Student: The target is a DUF6877 domain-containing protein from Carnobacteriaceae, possibly just one domain of it: MSYEKEIVKALENVPNDIALPVLMDINMRITGWIAGGGNPNDDYIKQQVRYAKNIGQKYGQQKKPLTAGKQSQ

The starting antibody Fv is: VH: QVQLVQSGAEVKKPGSSVKVSCKASGGSFNIIFLGWVRQAPGQGLEWMGVILFFDGQADYPQRFQGRVTITADESTATAYMELRSLRSDDTAVYYCARGTPDPGPPYTLAYWGQGTLVTVSS VL: DIQMTQSPSSLSASVGDRVTITCRASDMVGRFLNWYQHKPGEAPKLLIYSATNLHTGVPSRFSGSGSGTDFTLTINNLQPEDFATYYCQQYFLLPFSFGGGTKVEIK

This is the structural model for those sequences.
């Protein structure tokens, strides 16, 4: 699974007012890293995925998954 | 309403270790990360490391690797910084710090503990 | 690791002055740059985050500018409570790092 898909999945159940600023921050970091010659498999990218997962775990919905056809984890 | 309360001042001998605690309290305990910063007398601020609370993983500058351990106990809302093999140049005020409660910019140190003076002398 | 170089290390100014402090990163940090104010006996205080954003409660006479590697903190209409040491901090790449500080002293 690509790091973009991992990040989106980590934040999928987080309210937008929390998720969007985090996603914008992470996107700027990753864009800057790659533009500076970094690699998508670098630890820097893994750190952003890890941060997104911490946000998801803290602020994600903690009830059963919503209706069928949605993506809950 | 966010408060970080650190343990009290300590006087230590060279070669020993110190463990400083940092307890979060107040209305919101949505801590994602906690950073540690120190300031020796007459010196600037120095980064010591960060911990992400939910997975307990820490990151340290190379000069502290092997001497510092940062841990967190989510159930008590407390983080710890242990510095081992103390030297006199480890005399400093040690701070913990965190971001704004929610939603906050990542890794921005908006709220700071009161500081813990650690004095290392023979 | 990314080194942060602040300039000047100290400066003298009068109440009402405009002061400018610069910070340079040894490598690209984008907008991931904070500014802190530190007074003796107190914990550091966040002033500016993300290079240009004023933290809640910080007077509008403080401003930040820059991106990439070169950053500036400006204090307009300097007040008696602004005499302090100021630090930049990059938060792009772990381990994070602070500049050496700029002490702003009364002239």
């Amino acid at each position: 699974m690509s790091y973009e898909k991992e990040i989106v999945k980590a934040l999928e159940n987080v309210p937008n007012d929390i998720a969007l600023p985090v996603l914008m921050d992470i996107n700027m970091r990753i864009t800057g890293w790659i533009a500076g010659g970094g690699n998508p498999n670098d630890d820097y990218i893994k750190q952003q995925v890890r941060y997104a997962k911490n946000i998801g775990q803290k602020y994600g919905q903690q009830k059963k998954p919503l209706t069928a056809g949605k993506q809950s984890q | 309403q966010v408060q970080l309360v650190q343990s009290g001042a300590e006087v230590k001998k060279p070669g020993s270790s110190v463990k400083v605690s940092c307890k979060a309290s107040g209305g919101s305990f949505n801590i994602i990360f906690l950073g540690w910063v120190r300031q020796a007398p007459g010196q600037g601020l120095e980064w010591m490391g960060v911990i992400l609370f939910f997975d307990g993983q820490a990151d340290y500058p190379q000069r502290f690797q092997g001497r510092v351990t940062i841990t967190a106990d989510e159930s008590t809302a407390t983080a710890y910084m242990e510095l081992r093999s103390l030297r006199s140049d480890d005399t400093a005020v040690y701070y913990c710090a965190r971001g704004t409660p929610d939603p906050g910019p990542p890794y921005t140190l908006a709220y700071w503990g009161q500081g813990t003076l650690v004095t290392v002398s023979s | 690791d990314i080194q942060m170089t602040q300039s000047p290390s100290s400066l003298s100014a009068s109440v009402g002055d405009r002061v400018t402090i610069t910070c340079r990163a040894s490598d690209m940090v984008g907008r991931f740059l904070n500014w802190y104010q530190h007074k003796p006996g107190e914990a550091p205080k966040l002033l500016i985050y993300s290079a240009t954003n004023l933290h809640t409660g910080v007077p509008s006479r403080f401003s930040g500018s820059g991106s990439g590697t070169d950053f500036t903190l400006t204090i307009n209409n300097l007040q008696p409570e602004d005499f302090a040491t100021y630090y930049c901090q990059q938060y792009f790449l772990l381990p994070f790092s602070f500049g050496g500080g700029t002490k702003v002293e009364i002239k």

Where do they meet?

Tutor: On the target's helices. Numbering runs sequentially along each chain; antibody residues carry VH or VL, and target residues have no prefix. VH faces R50 through Y59 and reaches I18 and D25, while VL covers D25, M28, R29, W33 and Y44. Every structure and binding effect we discuss is computed, not measured.

Student: Each step modifies the best design so far, the reference. What does VH F29→M/F54→L/Y107→G do?

Tutor: Predicted affinity falls. VH M29 lacks the old backbone hydrogen bond to K58. In CDR-H2, VH L54 lies against N54, Q57 and K58 but loses its hydrogen bond to N54, and glycine at VH 107 gives up the contact with Y51. Any of these losses could contribute.

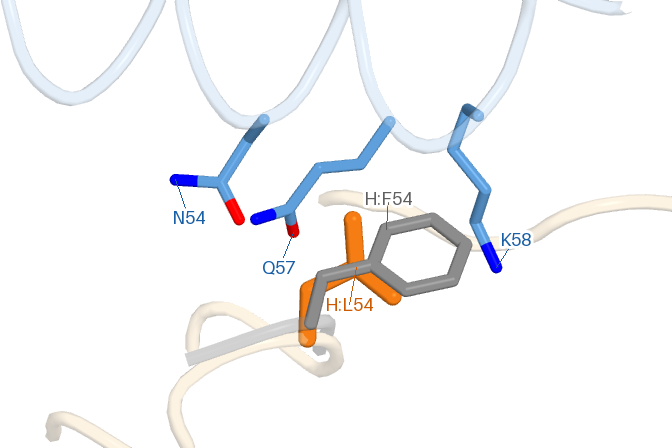
VH F54→L beside N54, Q57 and K58, with the old side chain gray, the new one orange and target residues blue. These views use one predicted model apiece and draw its polar contacts as dashes; the text follows the consensus of the predictions, so the two can differ.

Student: And VL F92→P?

Tutor: It is predicted to destabilize the complex severely, and no reliable binding mode emerges. In CDR-L3, VL F92 rests against W33 and Y44 while its backbone hydrogen bonds to R29 and Y44. Proline removes the aromatic ring and constrains the backbone, so it could spoil both roles.

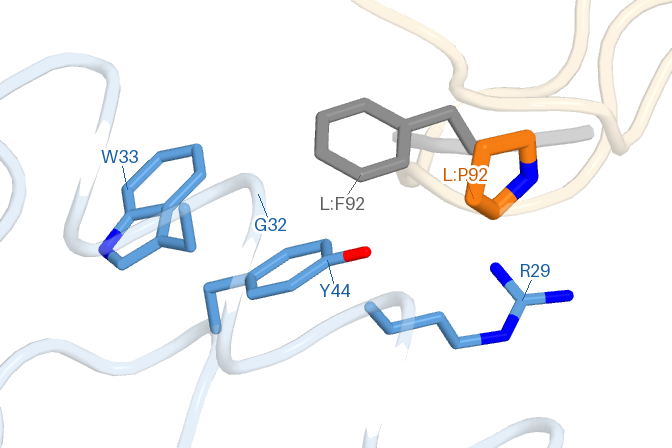
VL F92→P overlaid on the earlier pose, with R29, G32, W33 and Y44.

Student: What about VH N30→F/I31→V with VL F32→L?

Tutor: Predicted affinity is about level, though the antibody shifts. VH F30 trades the contact with K58 for a glancing one with Y59, while VH V31 reaches I18 and forms a backbone hydrogen bond to Y59. VL L32 keeps M28 and R29 but loses D25. Gains and losses may cancel, and the reference stays.

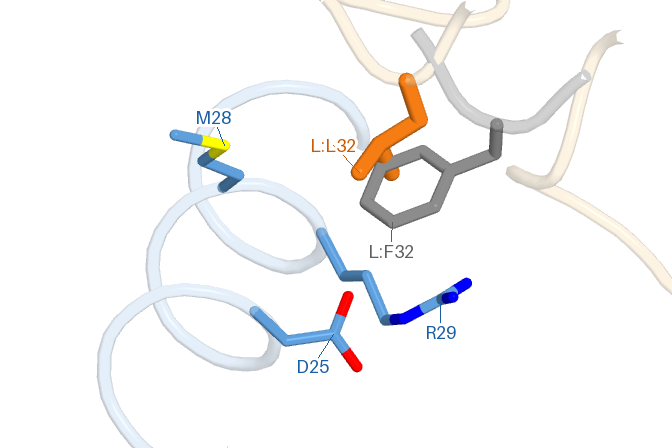
VL F32→L with D25, M28 and R29.

Student: What follows from VH A58→V/D59→L/D102→S?

Tutor: A steep fall in predicted affinity, with no dependable placement. VH A58 and VH D59 have no lasting target contact in the reference, and VH D102 only grazes Y59, so the contacts don't explain it.

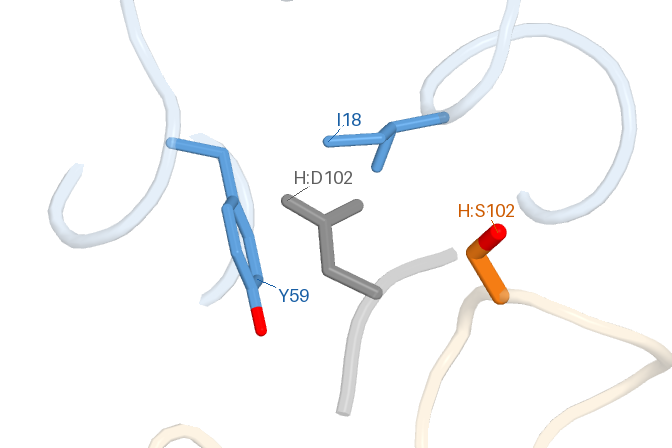
VH D102→S with I18 and Y59.

Student: How does VL F92→L fare?

Tutor: It is predicted to destabilize the complex greatly, leaving the binding mode uncertain. Leucine is hydrophobic and has an ordinary backbone, so this suggests that W33 and Y44 need the broad, flat ring of phenylalanine.

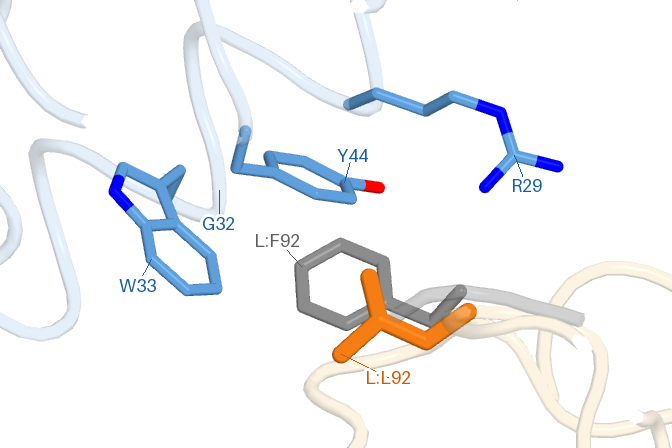
VL F92→L with R29, G32, W33 and Y44.

Student: And VH D55→L?

Tutor: Predicted affinity falls sharply, and the complex has no trustworthy arrangement. The aspartate, in CDR-H2, forms a salt bridge with R50 and a hydrogen bond to N54. Leucine is similar in size but its side chain can do neither, which probably accounts for the loss.

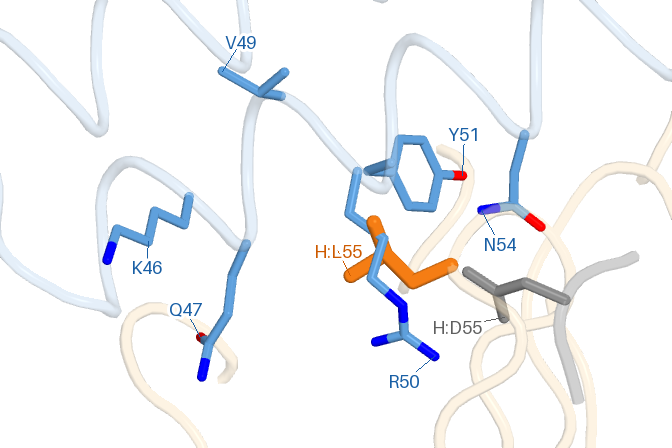
VH D55→L overlaid on the earlier pose, with the target stretch around Q47, R50 and N54.

Student: What happens with VL Y91→D?

Tutor: Predicted affinity rises, and this becomes the reference. Either residue hydrogen bonds to R29 through its backbone, while the neighboring VL F92 loses its own bond to R29. A negative charge near that arginine may help, but no salt bridge appears, so this is only an inference.

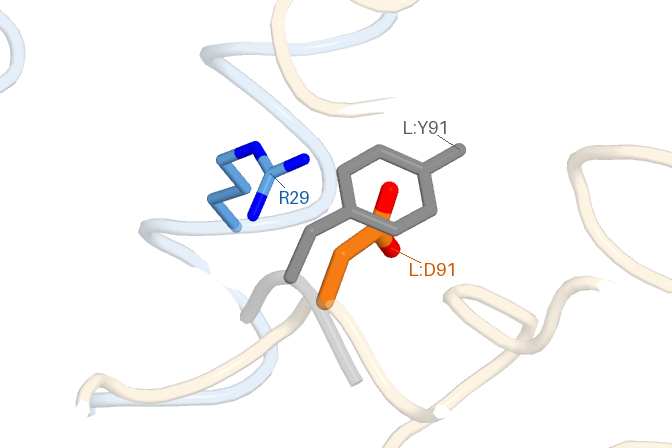
VL Y91→D beside R29.

Student: With VL D91 in place, what about VH F29→L/N30→D/L52→F?

Tutor: The combination is predicted to destabilize the complex. In the current reference, VH F29 has no stable contact, VH N30 skims K58 and Y59, and VH L52 skims Q47. Afterward, VH L29 and VH D30 form backbone hydrogen bonds to K58 and Y59 respectively, and VH F52 meets R50. These added contacts leave the decline unexplained.

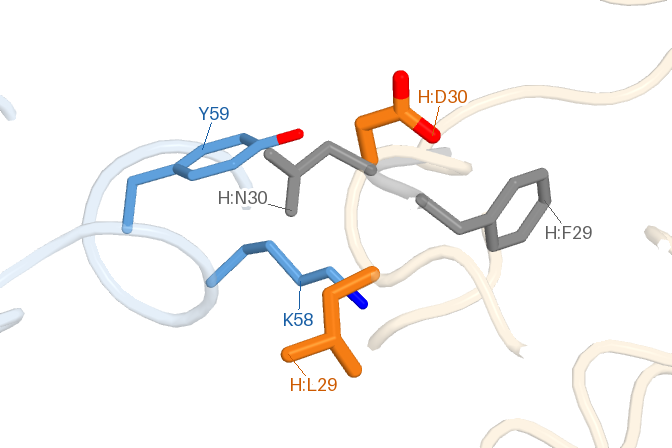
VH N30→D/F29→L with K58 and Y59, the old binder overlaid on the new pose.

Student: And VH F54→W/D55→L/G104→N?

Tutor: Here predicted affinity falls. VH F54 lies along Q47, R50, Y51 and N54, VH D55 pairs with R50, and VH G104 brushes Y51; none of their replacements holds a contact. Losing the ring's fit and the salt bridge may both matter, although VH L55 proves less damaging in this setting than earlier.

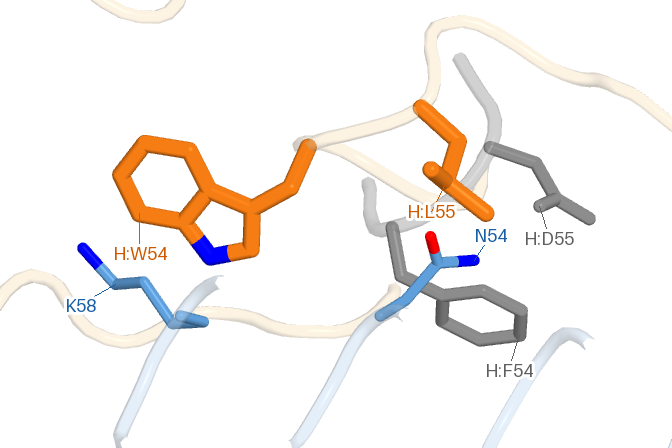
VH F54→W/D55→L with N54 and K58, the old binder overlaid on the new pose.

Student: What does VL L93→F do?

Tutor: It is predicted to destabilize the complex substantially. Leucine touches both W33 and Y44, whereas phenylalanine keeps only Y44. The antibody also shifts, and VH D55 no longer nestles against R50. The cost may come from that repositioning as well as the lost W33 contact.

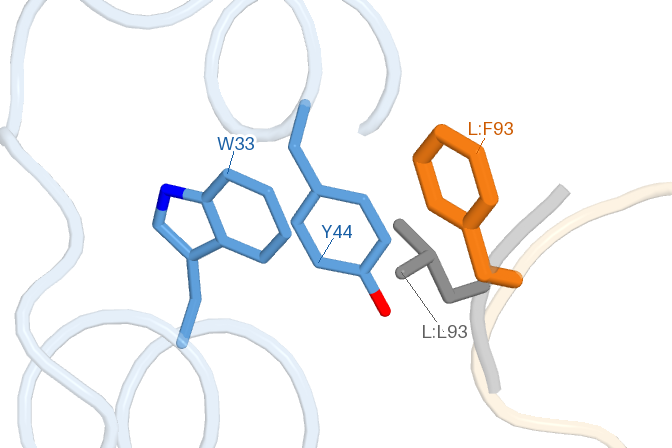
VL L93→F with W33 and Y44.

Student: How about VH N30→H/P103→T with VL D91→Y?

Tutor: Predicted affinity falls. VH H30 makes firmer contact with Y59, but in CDR-H3 threonine loses the proline's hydrophobic contact with I18. VL Y91 keeps the backbone bond to R29 yet undoes the earlier favorable change, so the blame cannot be assigned to one position.

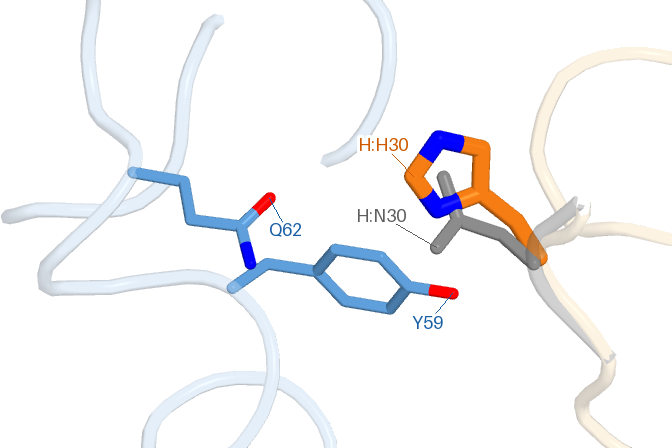
VH N30→H with Y59 and Q62, the old binder overlaid on the new pose.

Student: And VH F54→Q/Y107→S with VL F92→E?

Tutor: The fall in predicted affinity is large, and no credible binding mode remains. Polar side chains replace rings that cover Q47, R50, Y51 and N54 (VH F54), R29 (VH Y107), and R29, G32, W33 and Y44 (VL F92). Given the single changes at VL 92, losing that ring might suffice.

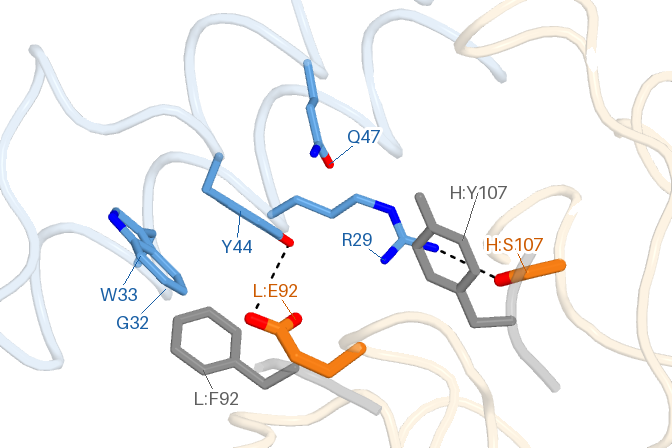
VL F92→E and VH Y107→S with R29, G32, W33, Y44 and Q47.

Student: What comes of VH L52→Y/P101→Y with VL D91→Y?

Tutor: Together they are predicted to destabilize the complex. VH Y52 swaps a slight contact with Q47 for one with R50. VH Y101 leans on I18 and Y59 but lacks the proline's backbone hydrogen bond to Y59. VL Y91 still bonds to R29, though giving up the aspartate may again contribute.

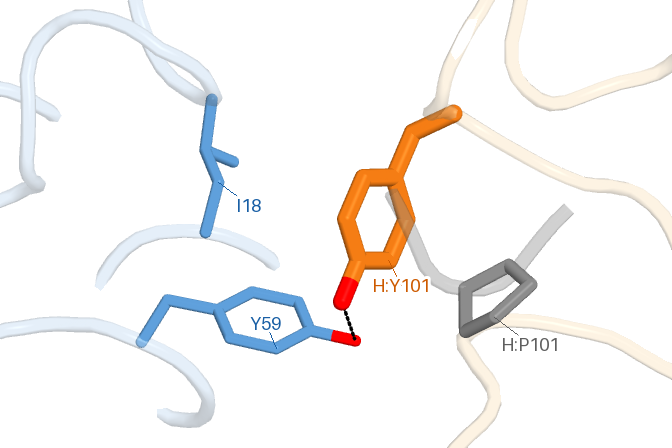
VH P101→Y with I18 and Y59, the old binder overlaid on the new pose.

Student: And VH N30→R with VL F32→N/F92→Y?

Tutor: Predicted affinity falls a long way, with the antibody's placement unresolved. Arginine brings positive charge near K58, asparagine removes the ring covering M28 and R29, and tyrosine adds a hydroxyl to the ring beside W33 and Y44. Each is a plausible problem, but none is isolated.

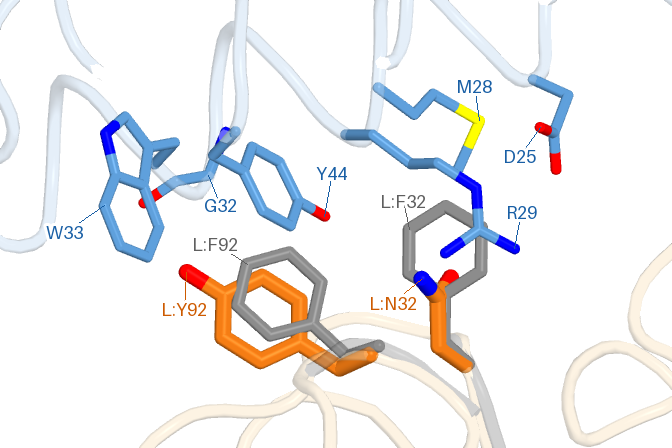
VL F92→Y/F32→N overlaid on the earlier pose, with D25, M28, R29, G32, W33 and Y44.

Student: What about VH L52→F/P105→R/P106→R?

Tutor: Predicted affinity rises strongly, giving a new reference. VH F52 and VH R105 make no lasting contact, where their predecessors brushed Q47 and D25. VH P106 simply rests against D25 and Y51; arginine keeps both and adds a salt bridge with D25 and a hydrogen bond to Q48, despite approaching the positive R29. The antibody shifts, and VH P103 gains V22, I55 and a backbone hydrogen bond to Y51. VH R106 is a likely contributor, though replacing the prolines may also free the loop to fit better.

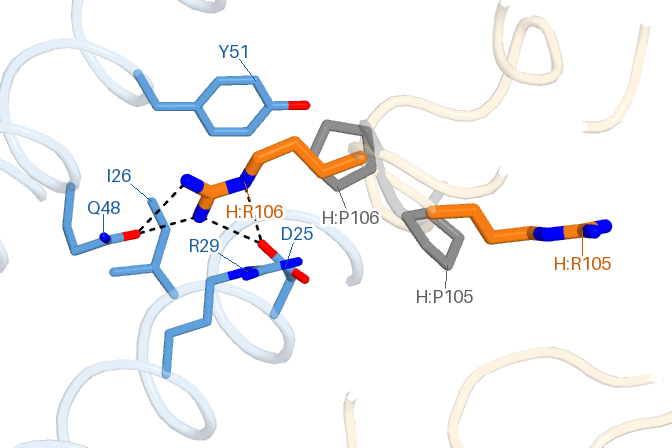
VH P106→R/P105→R with D25, I26, R29, Q48 and Y51.

Student: From there, what does VH F29→L with VL L93→Y/L94→P do?

Tutor: It is predicted to stabilize the complex, and all three changes carry forward. VL L93 touches only Y44 in the shifted arrangement, while tyrosine spans W33 as well. VH 29 and VL 94 make no steady contact before or after, but VH D55 gains a hydrogen bond to Q47 and settles against R50. Since phenylalanine at VL 93 fared poorly, a ring alone seems insufficient; the hydroxyl, the adjacent proline or the new arrangement could matter.

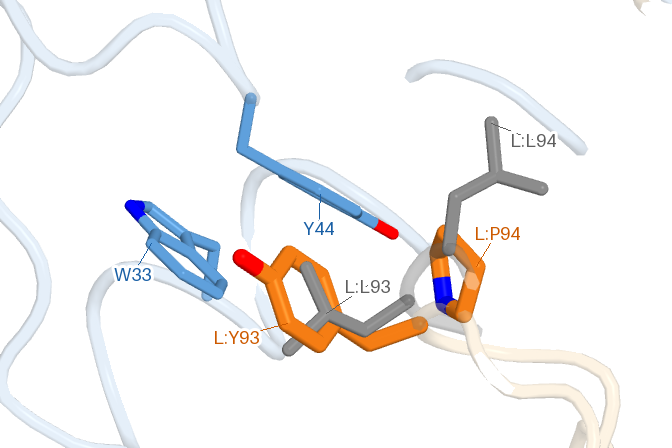
VL L93→Y/L94→P with W33 and Y44.

Student: And VH F52→Y/F54→T with VL Y93→S?

Tutor: Predicted affinity falls. VH Y52 moves from the edge of Q47 onto R50. VH T54 hydrogen bonds to N54 and reaches K58, but loses the ring's contacts with Q47 and Y51, while VL S93 scarcely reaches W33 and Y44. Small polar side chains probably leave these surfaces poorly covered.

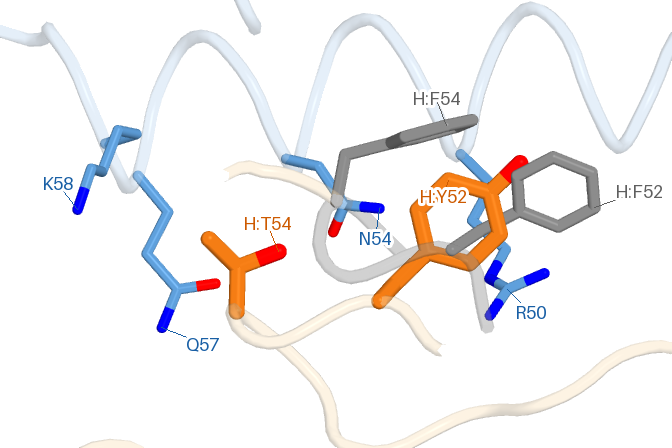
VH F54→T/F52→Y with R50, N54, Q57 and K58, the old binder overlaid on the new pose.

Student: How does VH F52→H/D102→Y/P103→L turn out?

Tutor: It is predicted to destabilize the complex. VH 52 grazes Q47 either way, and VH Y102 loses a faint contact with P21. VH L103 gives up V22, I55 and the backbone bond to Y51, suggesting that proline holds the loop in a useful shape, though the step doesn't isolate it.

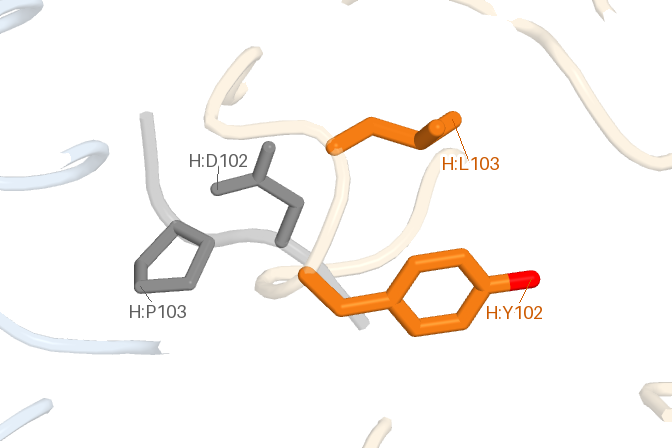
VH P103→L/D102→Y, the old binder overlaid on the new pose, with no target residue near enough to draw.

Student: Which design is best overall?

Tutor: The one with VH F29→L/L52→F/P105→R/P106→R and VL Y91→D/L93→Y/L94→P. Its predicted affinity is far above the start's, and its modelled interface is confident. Its sequence is: VH: QVQLVQSGAEVKKPGSSVKVSCKASGGSLNIIFLGWVRQAPGQGLEWMGVIFFFDGQADYPQRFQGRVTITADESTATAYMELRSLRSDDTAVYYCARGTPDPGRRYTLAYWGQGTLVTVSS VL: DIQMTQSPSSLSASVGDRVTITCRASDMVGRFLNWYQHKPGEAPKLLIYSATNLHTGVPSRFSGSGSGTDFTLTINNLQPEDFATYYCQQDFYPPFSFGGGTKVEIK

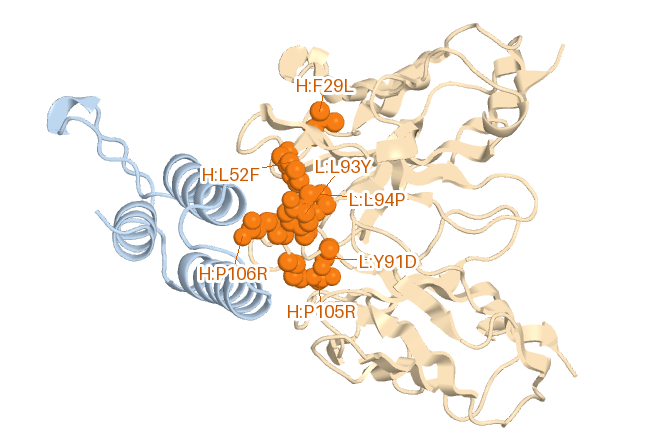
The final complex, with the target pale blue, the binder pale orange and side chains that differ from the start as orange spheres.

Student: So what does this target want from a binder?

Tutor: The predictions favor phenylalanine at VL 92 against W33 and Y44, and aspartate at VH 55 opposite R50 and at VL 91 near R29. Single changes support all three.

With evidence from combined changes, they favor arginine at VH 106 reaching D25 and Q48, proline at VH 103 against V22 and I55, phenylalanine at VH 54 along Q47, Y51 and N54, and tyrosine at VL 93 spanning W33 and Y44. VH Y107 and VL F32 supply rings around R29, while VH I31 and VH I32 give hydrophobic cover to K58, Y59 and Y51.

They disfavor replacing VL F92, removing the charge at VH 55, putting phenylalanine alone at VL 93, and swapping interface rings for small polar side chains. Extra contacts around K58 and Y59 do not by themselves ensure higher predicted affinity.